How can a small helical protein grip a surface where greasy and charged groups sit side by side? This site on a bacterial acetyltransferase combines a tryptophan-bearing helix with loops rich in charged residues, so a binder must cover rings without stranding polar groups away from water. Every structure and outcome here reflects a prediction model's view of the interface, not a laboratory measurement.

Target sequence: MIVRATIQDIEGITNIYNEAILDKNASADTKPVSVQSREWWFHAHKPNRPIYVLKDDRGEISAWCALGDYYPREAYHITAEVSIYVRKSARGKGVGKKILAYVLDIAPNFGIKNVIAVIFADNEASLGLFKNFGFKEWGKLPKVCDLGGDIKDVSILGKSLEDATEI

Starting minibinder, the first incumbent: MDEEYVRLRSLAFKKFHQLEDENGLYLSAEISGDALQEAFERLVAQLGGKYPSDEQILEMARKVFEAEKRLHQ

Computed backbone of the complex, before any changes:
Amino acid sequence: MIVRATIQDIEGITNIYNEAILDKNASADTKPVSVQSREWWFHAHKPNRPIYVLKDDRGEISAWCALGDYYPREAYHITAEVSIYVRKSARGKGVGKKILAYVLDIAPNFGIKNVIAVIFADNEASLGLFKNFGFKEWGKLPKVCDLGGDIKDVSILGKSLEDATEI
Amino acid sequence: MDEEYVRLRSLAFKKFHQLEDENGLYLSAEISGDALQEAFERLVAQLGGKYPSDEQILEMARKVFEAEKRLHQ
């Protein structure tokens, strides 16, 4: 079941995010973050920048997806950055596909016309997921991220939601 | 403790989002969350571990916003 996140979901959101940090393939953070710091992050999201969670039959979070501001200037309000994180034990089961499909469907309701995903170029699973949803490479930033000596290239994948709406 | 912490955090974001709307400048949740948390923790430390007044939180949020605004001009 996919629902808009509430603060009661923050521990599950944080645990999944910290799994990605420890994997060093999905986050630019280098150290696990506290639940308290993620509460500040959660409250930083405005009503038109939602966070969604996918809950399993036991009510545990299997994945979360956030729409965030991409660039701070108001002129960019029509473009949001999407982030998806899947619990390690739930990977390879189509969970990321389900929550991404849902969030892309509802994103226009928040005034979003374009979605970008900022992904480490060696994260084949994430790149494959977004490309299956019609995201294209809009940019590539070579050697821009230093994860403790592990220098990462970043791919910027983008999708226009107006094209999806017209189909 | 937890109730006042939560209330003051909410007050900080209410002010910060108001300033974002007034200025047409919308920071990512990572930036605004980290900046406000750091400023709050520093303010509590400066007060000897006591929670700030509402007025101190509003001023803190304003200062954080102005600092971030200069970085994004």

Each mutant is made from the incumbent, the best design so far, and compared with it. Changes carry forward only when the mutant takes its place.

## Positions 5 and 36

Weaker or stronger: the binder with Tyr5→Phe/Leu36→Trp? Much weaker, the model predicts. In the incumbent, Tyr5 on helix 1 hydrogen-bonds to target Gln36 and Trp40, while Leu36 on helix 2 rests against that same tryptophan. The mutant cannot be placed reliably, so the missing hydroxyl and the added bulk both remain suspects.

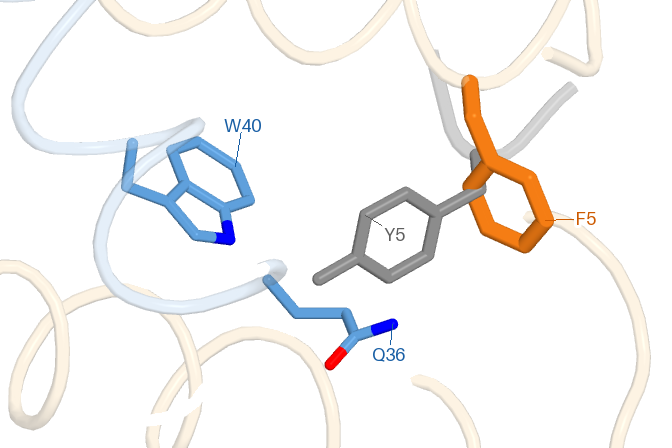
Tyr5→Phe beside target Gln36 and Trp40, with the old side chain gray, the new one orange and target residues blue. The close-ups each come from a single predicted structure, whose polar contacts are dashed; the text follows the consensus of the predictions, so the two can differ.

## Position 37

If we introduce Gln37→Thr, should we expect the binder to improve? No, expect a steep decline. Gln37 on helix 2 lies against target Ser37 and Trp40, and with threonine no dependable binding arrangement emerges. A short, branched side chain may reach poorly or suit the helix less well.

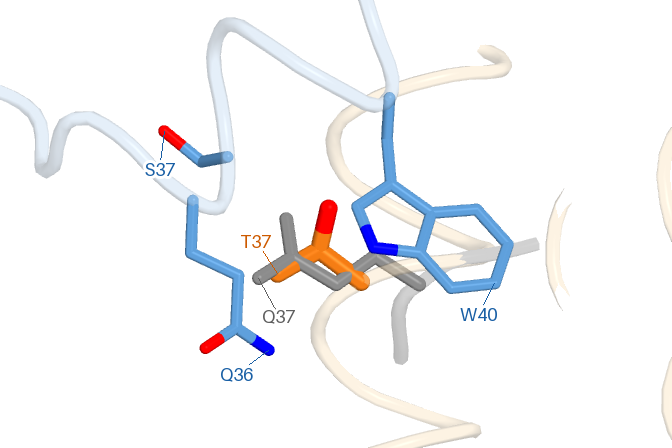
Gln37→Thr near target Gln36, Ser37 and Trp40.

## Positions 13 and 34

Is the interaction likely to be reinforced by Phe13→Ile/Asp34→Asn? Yes, likely reinforced, and both changes enter the incumbent. Phe13 on helix 1 contacts target Trp40, His43 and Ala44, and isoleucine keeps the first two. Binder Arg9 gains a hydrogen bond to target His43, and binder His17 one to the backbone of target Ala44, perhaps because a smaller neighbour lets the helix settle. Asn34 grazes target Arg38, where aspartate has no lasting contact. This pair alone cannot assign the credit.

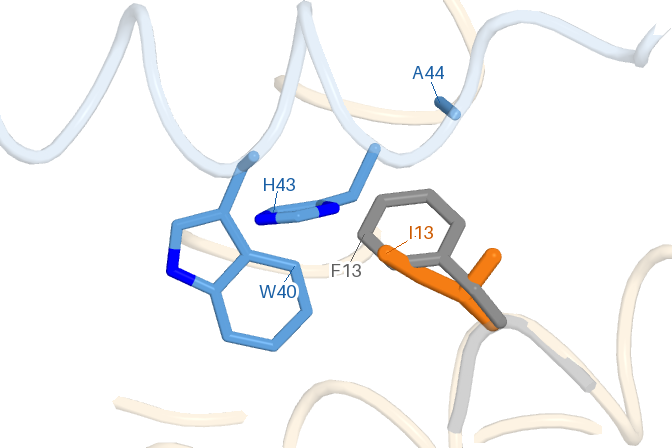
Phe13→Ile beside target Trp40, His43 and Ala44.

## Position 30

Does Glu30→Thr reduce the binder's affinity? Yes, predicted affinity falls sharply. Although close to the like charge of target Asp29, Glu30 on helix 2 forms a salt bridge with target Arg38 and a hydrogen bond with target Trp41. Threonine only skims those two partners, probably lacking both the reach and the charge.

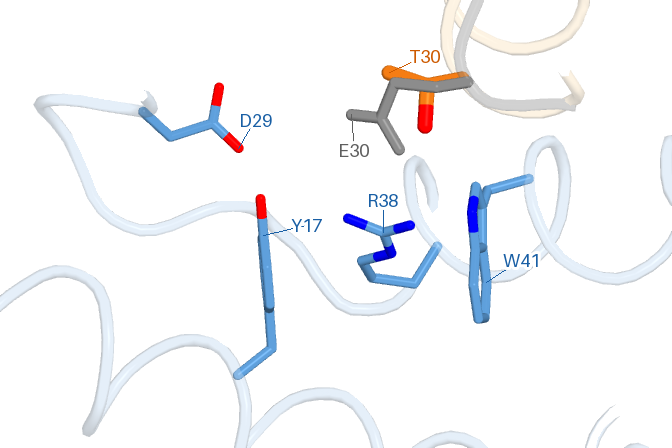
Glu30→Thr among target Tyr17, Asp29, Arg38 and Trp41.

## Positions 25 and 40

Does Leu25→Phe/Phe40→Glu strengthen the binder's hold? No, modelled binding gets much weaker. In the binder's loop, position 25 loses its contact with target Pro72. On helix 2, Glu40 still lies against target Trp40 and now hydrogen-bonds to it and to target Gln36, while binder Tyr5 loses its bonds to both. The carboxylate may displace the tyrosine, though either change could be responsible for the decline.

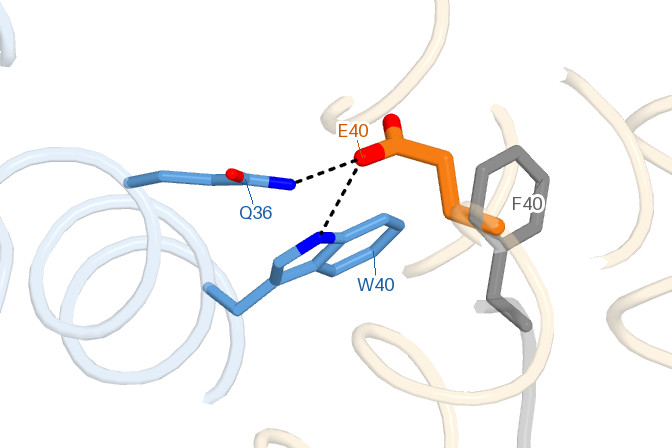
Phe40→Glu beside target Gln36 and Trp40.

## Position 27

Is the binder weaker or stronger with Leu27→Lys? Far weaker, by prediction. This loop leucine sits against target Pro72, whereas lysine only brushes target Asp69 and Pro72. Binder Leu25 also leaves the proline, and binder Glu20 loses its salt bridge to target Lys46. A charge seems a poor cover for the nonpolar proline ring.

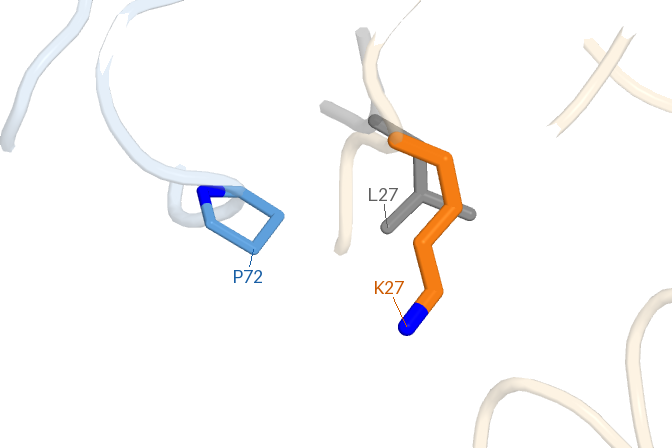
Leu27→Lys next to target Pro72.

## Position 37 again

Should we expect an improvement from Gln37→Tyr? Yes, improvement is expected, and the mutant becomes the incumbent. Tyrosine keeps glutamine's contacts with target Ser37 and Trp40 and adds target Gln36. Its broad ring plausibly covers more of that helix, outweighing a lost contact between binder Tyr26 and target Lys46.

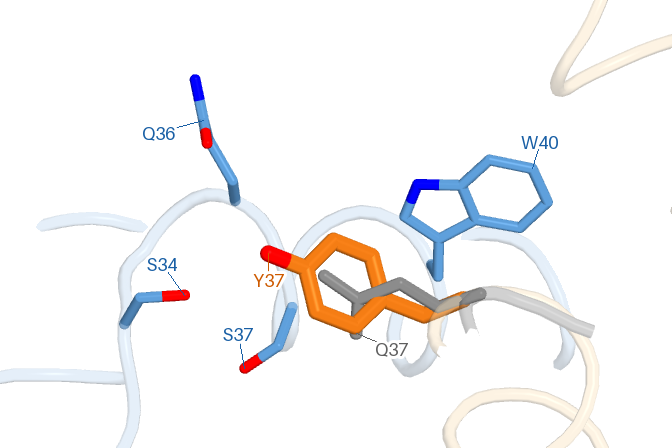
Gln37→Tyr near target Ser34, Gln36, Ser37 and Trp40.

## Positions 27 and 29

Is Leu27→Phe/Ala29→Gly likely to reinforce the interaction? No, it is likely left as is. Phenylalanine takes over leucine's contact with target Pro72. Ala29 on helix 2 nestles against target Ala44 and His45, which glycine hardly reaches. Both changes may be harmless, or their effects may cancel.

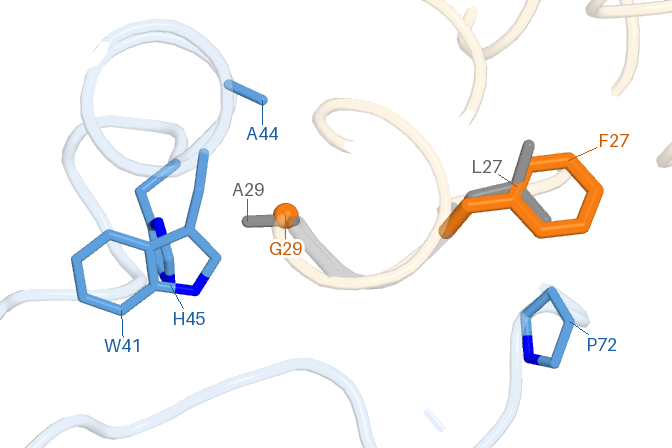
Leu27→Phe/Ala29→Gly with target Trp41, Ala44, His45 and Pro72.

## Position 13

Does Ile13→Phe lower affinity? Yes, computed affinity drops. The restored ring touches target Ala44 as well as Trp40 and His43, but binder His17 loses its hydrogen bond to that alanine's backbone, and binder Ala12 leaves the tryptophan. This reversal isolates position 13 and suggests that isoleucine helps by leaving its neighbours room.

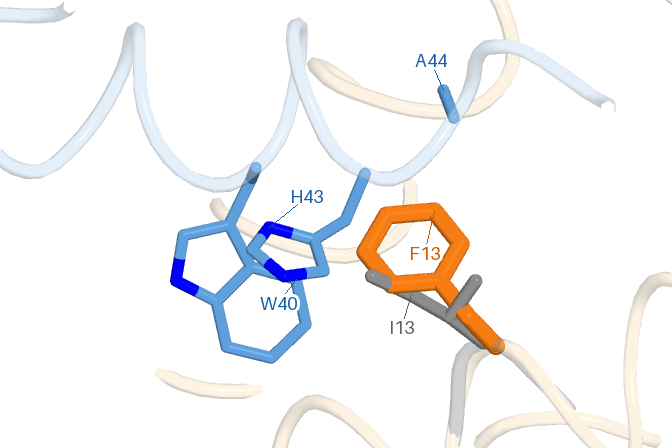
Ile13→Phe beside target Trp40, His43 and Ala44.

## Positions 26 and 36

If we introduce Tyr26→Phe/Leu36→Phe, should the binder improve? No, expect a large decline. Loop residue 26 extends its contacts from target Glu74 to Asp69, Pro72 and His77, yet loses its backbone hydrogen bond to the proline. Binder residue 36 still meets target Trp40. Both mutants that enlarge Leu36 fare badly, which hints at crowding, but neither isolates it.

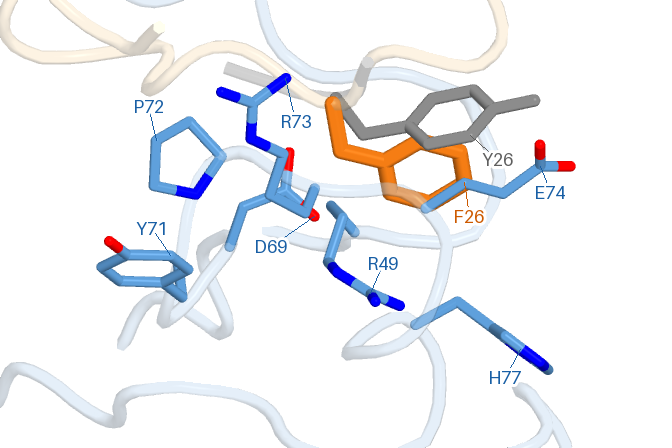
Tyr26→Phe near target Asp69, Pro72, Glu74 and His77.

## Position 26

Does Tyr26→Leu strengthen the hold on the target? Yes, predicted binding strengthens, and Leu26 joins the incumbent. Leucine keeps both the contact with target Glu74 and the backbone hydrogen bond to target Pro72, while adding target Asp69 and His77. It appears to fit this loop without disturbing the backbone pairing.

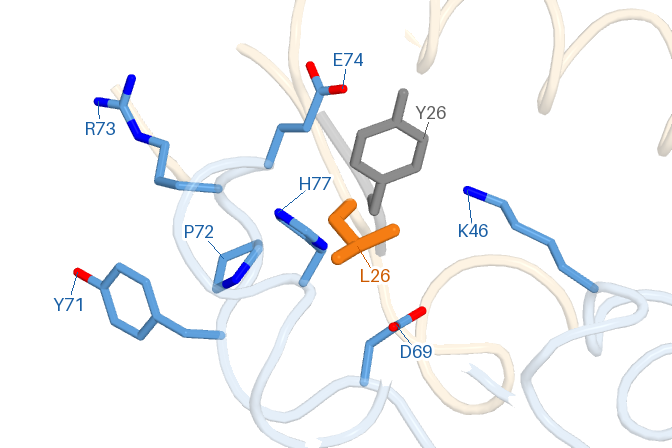
Tyr26→Leu near target Asp69, Pro72, Glu74 and His77.

## Position 27 again

Weaker or stronger: the binder with Leu27→Trp? Neither, the model suggests. Tryptophan covers target Pro72 as leucine does. Binder Tyr37 gains a hydrogen bond to target Gln36, while binder His72 loses one to target Arg73. The proline seems to accept nonpolar partners of several sizes.

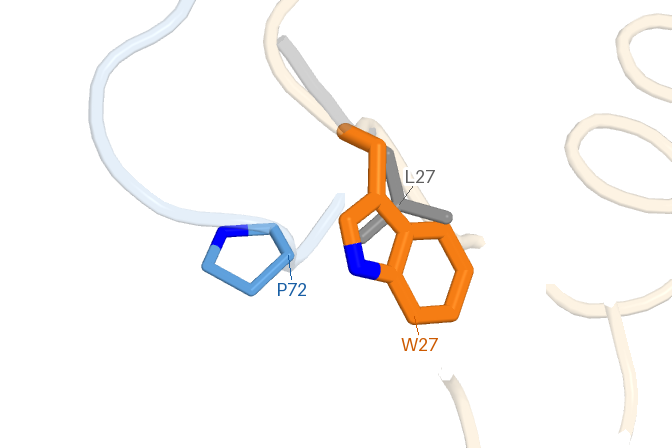
Leu27→Trp next to target Pro72.

## Positions 5 and 30

Should we expect Tyr5→Arg/Glu30→Asp to improve the binder? No, expect a decline. Arginine gives up tyrosine's hydrogen bonds and scarcely meets target Gln36 and Trp40. Aspartate retains the salt bridge to target Arg38 and the hydrogen bond to target Trp41, but no longer packs against that ring. Either loss could matter.

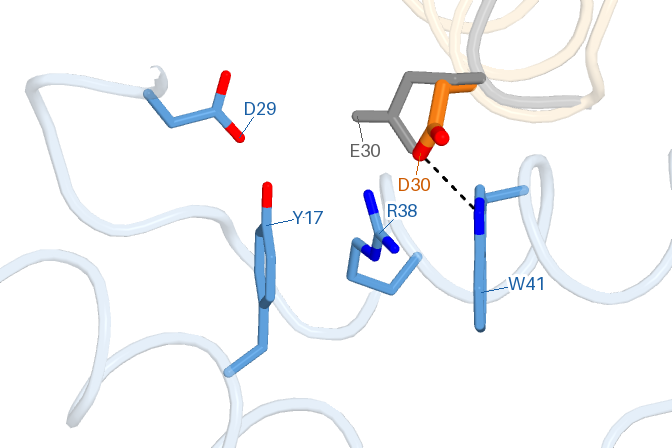
Glu30→Asp among target Tyr17, Asp29, Arg38 and Trp41.

## Position 40

Is the interaction likely to be reinforced by Phe40→Met? No, it likely stays about the same. Methionine lies against target Trp40 as phenylalanine does, although binder Tyr5 loses its hydrogen bond to target Gln36. Nonpolar contact apparently suffices here, even without a ring.

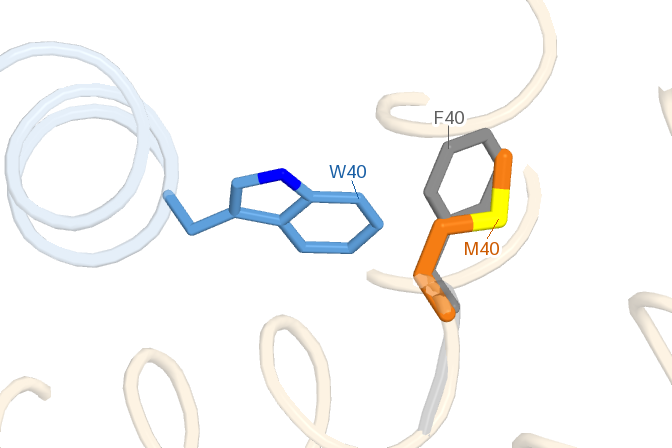
Phe40→Met beside target Trp40.

## Positions 13 and 41

Does Ile13→Glu/Glu41→Arg reduce affinity? Yes, greatly, in the prediction. The incumbent's Ile13 is tucked against target Trp40, His43 and Ala44, whereas its Glu41 only grazes target Gln36. The mutant yields no trustworthy complex. Burying a charge at position 13 is a plausible cause, but the pair cannot prove it.

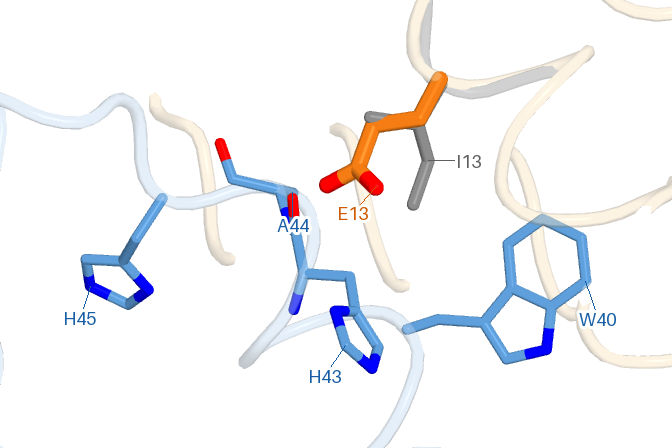
Ile13→Glu, laid onto the incumbent's pose, with target Trp40, His43, Ala44 and His45.

## Position 9

Does Arg9→Ile tighten the binder's grip? No, modelled binding stays roughly where it is. On helix 1, isoleucine keeps arginine's packing with target Trp40 and His43 but forfeits the hydrogen bond to that histidine and the salt bridge to target Glu39. Binder Tyr5 loses contacts too. The contacts do not explain why this costs so little.

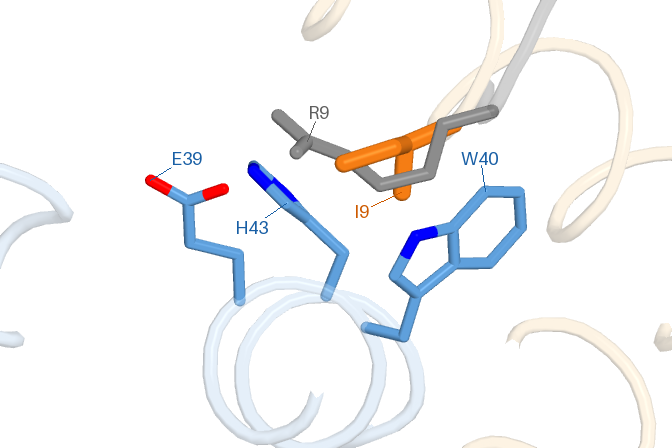
Arg9→Ile near target Glu39, Trp40 and His43.

## Position 73

Is the binder weaker or stronger with Gln73→Met? Neither, by prediction. At the binder's C-terminus, both side chains merely brush target Arg73, so there is probably little to gain or lose.

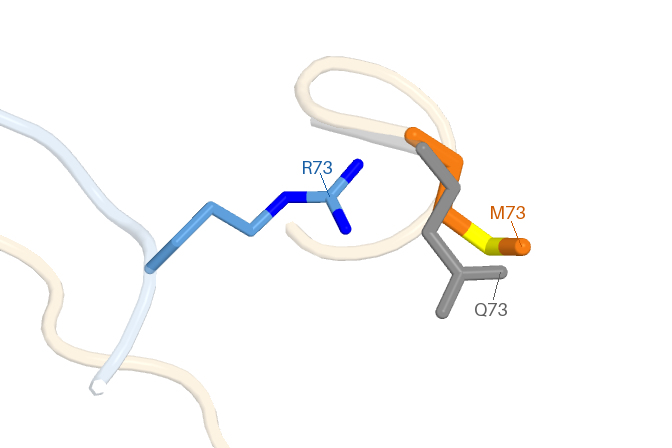
Gln73→Met next to target Arg73.

## Position 30 again

If we introduce Glu30→Ala, should we expect a better binder? No, expect a decline. Alanine loses the salt bridge to target Arg38 and the hydrogen bond to target Trp41, and binder Leu27 slips off target Pro72. As with threonine, the missing carboxylate is the likely cost.

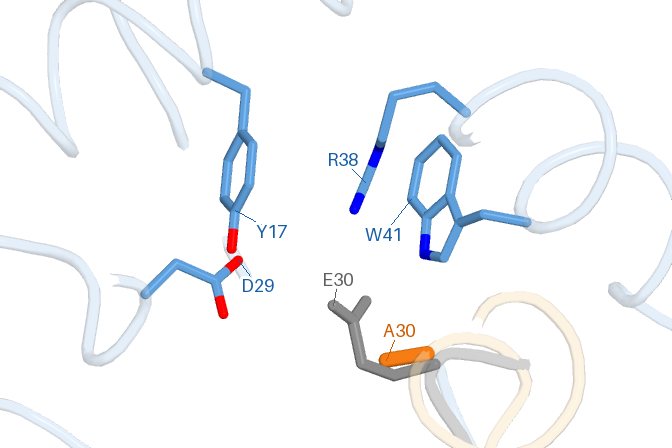
Glu30→Ala among target Tyr17, Asp29, Arg38 and Trp41.

## What the target wants

The best design carries Phe13→Ile/Tyr26→Leu/Asp34→Asn/Gln37→Tyr. Its interface is modelled with confidence, and it is predicted to be far better than the start.

Its sequence: MDEEYVRLRSLAIKKFHQLEDENGLLLSAEISGNALYEAFERLVAQLGGKYPSDEQILEMARKVFEAEKRLHQ

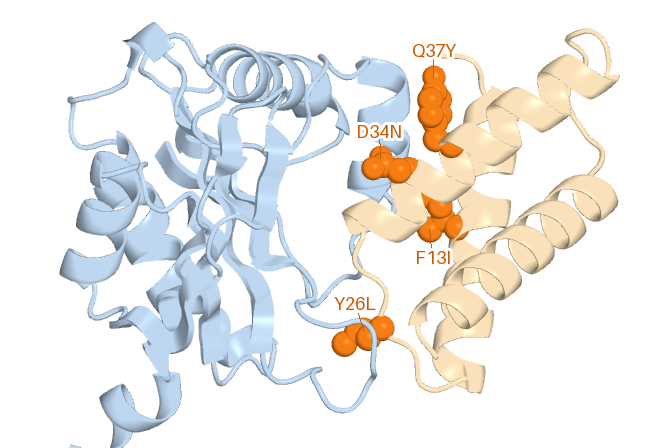
The whole final complex, with the target pale blue, the binder pale orange and side chains that differ from the start as orange spheres.

The predictions favor surrounding target Trp40 with largely nonpolar binder side chains: a hydrogen-bonding tyrosine at 5, isoleucine over phenylalanine at 13, leucine at 36, tyrosine at 37, and phenylalanine or methionine at 40. They also favor glutamate at binder position 30, facing target Arg38 and Trp41. Along the target's Pro72 loop, they prefer intact backbone hydrogen bonds, with leucine at binder position 26 and a nonpolar residue at 27. Binder positions 9 and 73 tolerate the changes tried.

In the binder, the predictions argue against threonine at 37, lysine at 27 and removing the acid at 30. Less certainly, because the evidence comes from paired changes, they discourage replacing Tyr5, enlarging Leu36, or placing a charge at 13 or 40.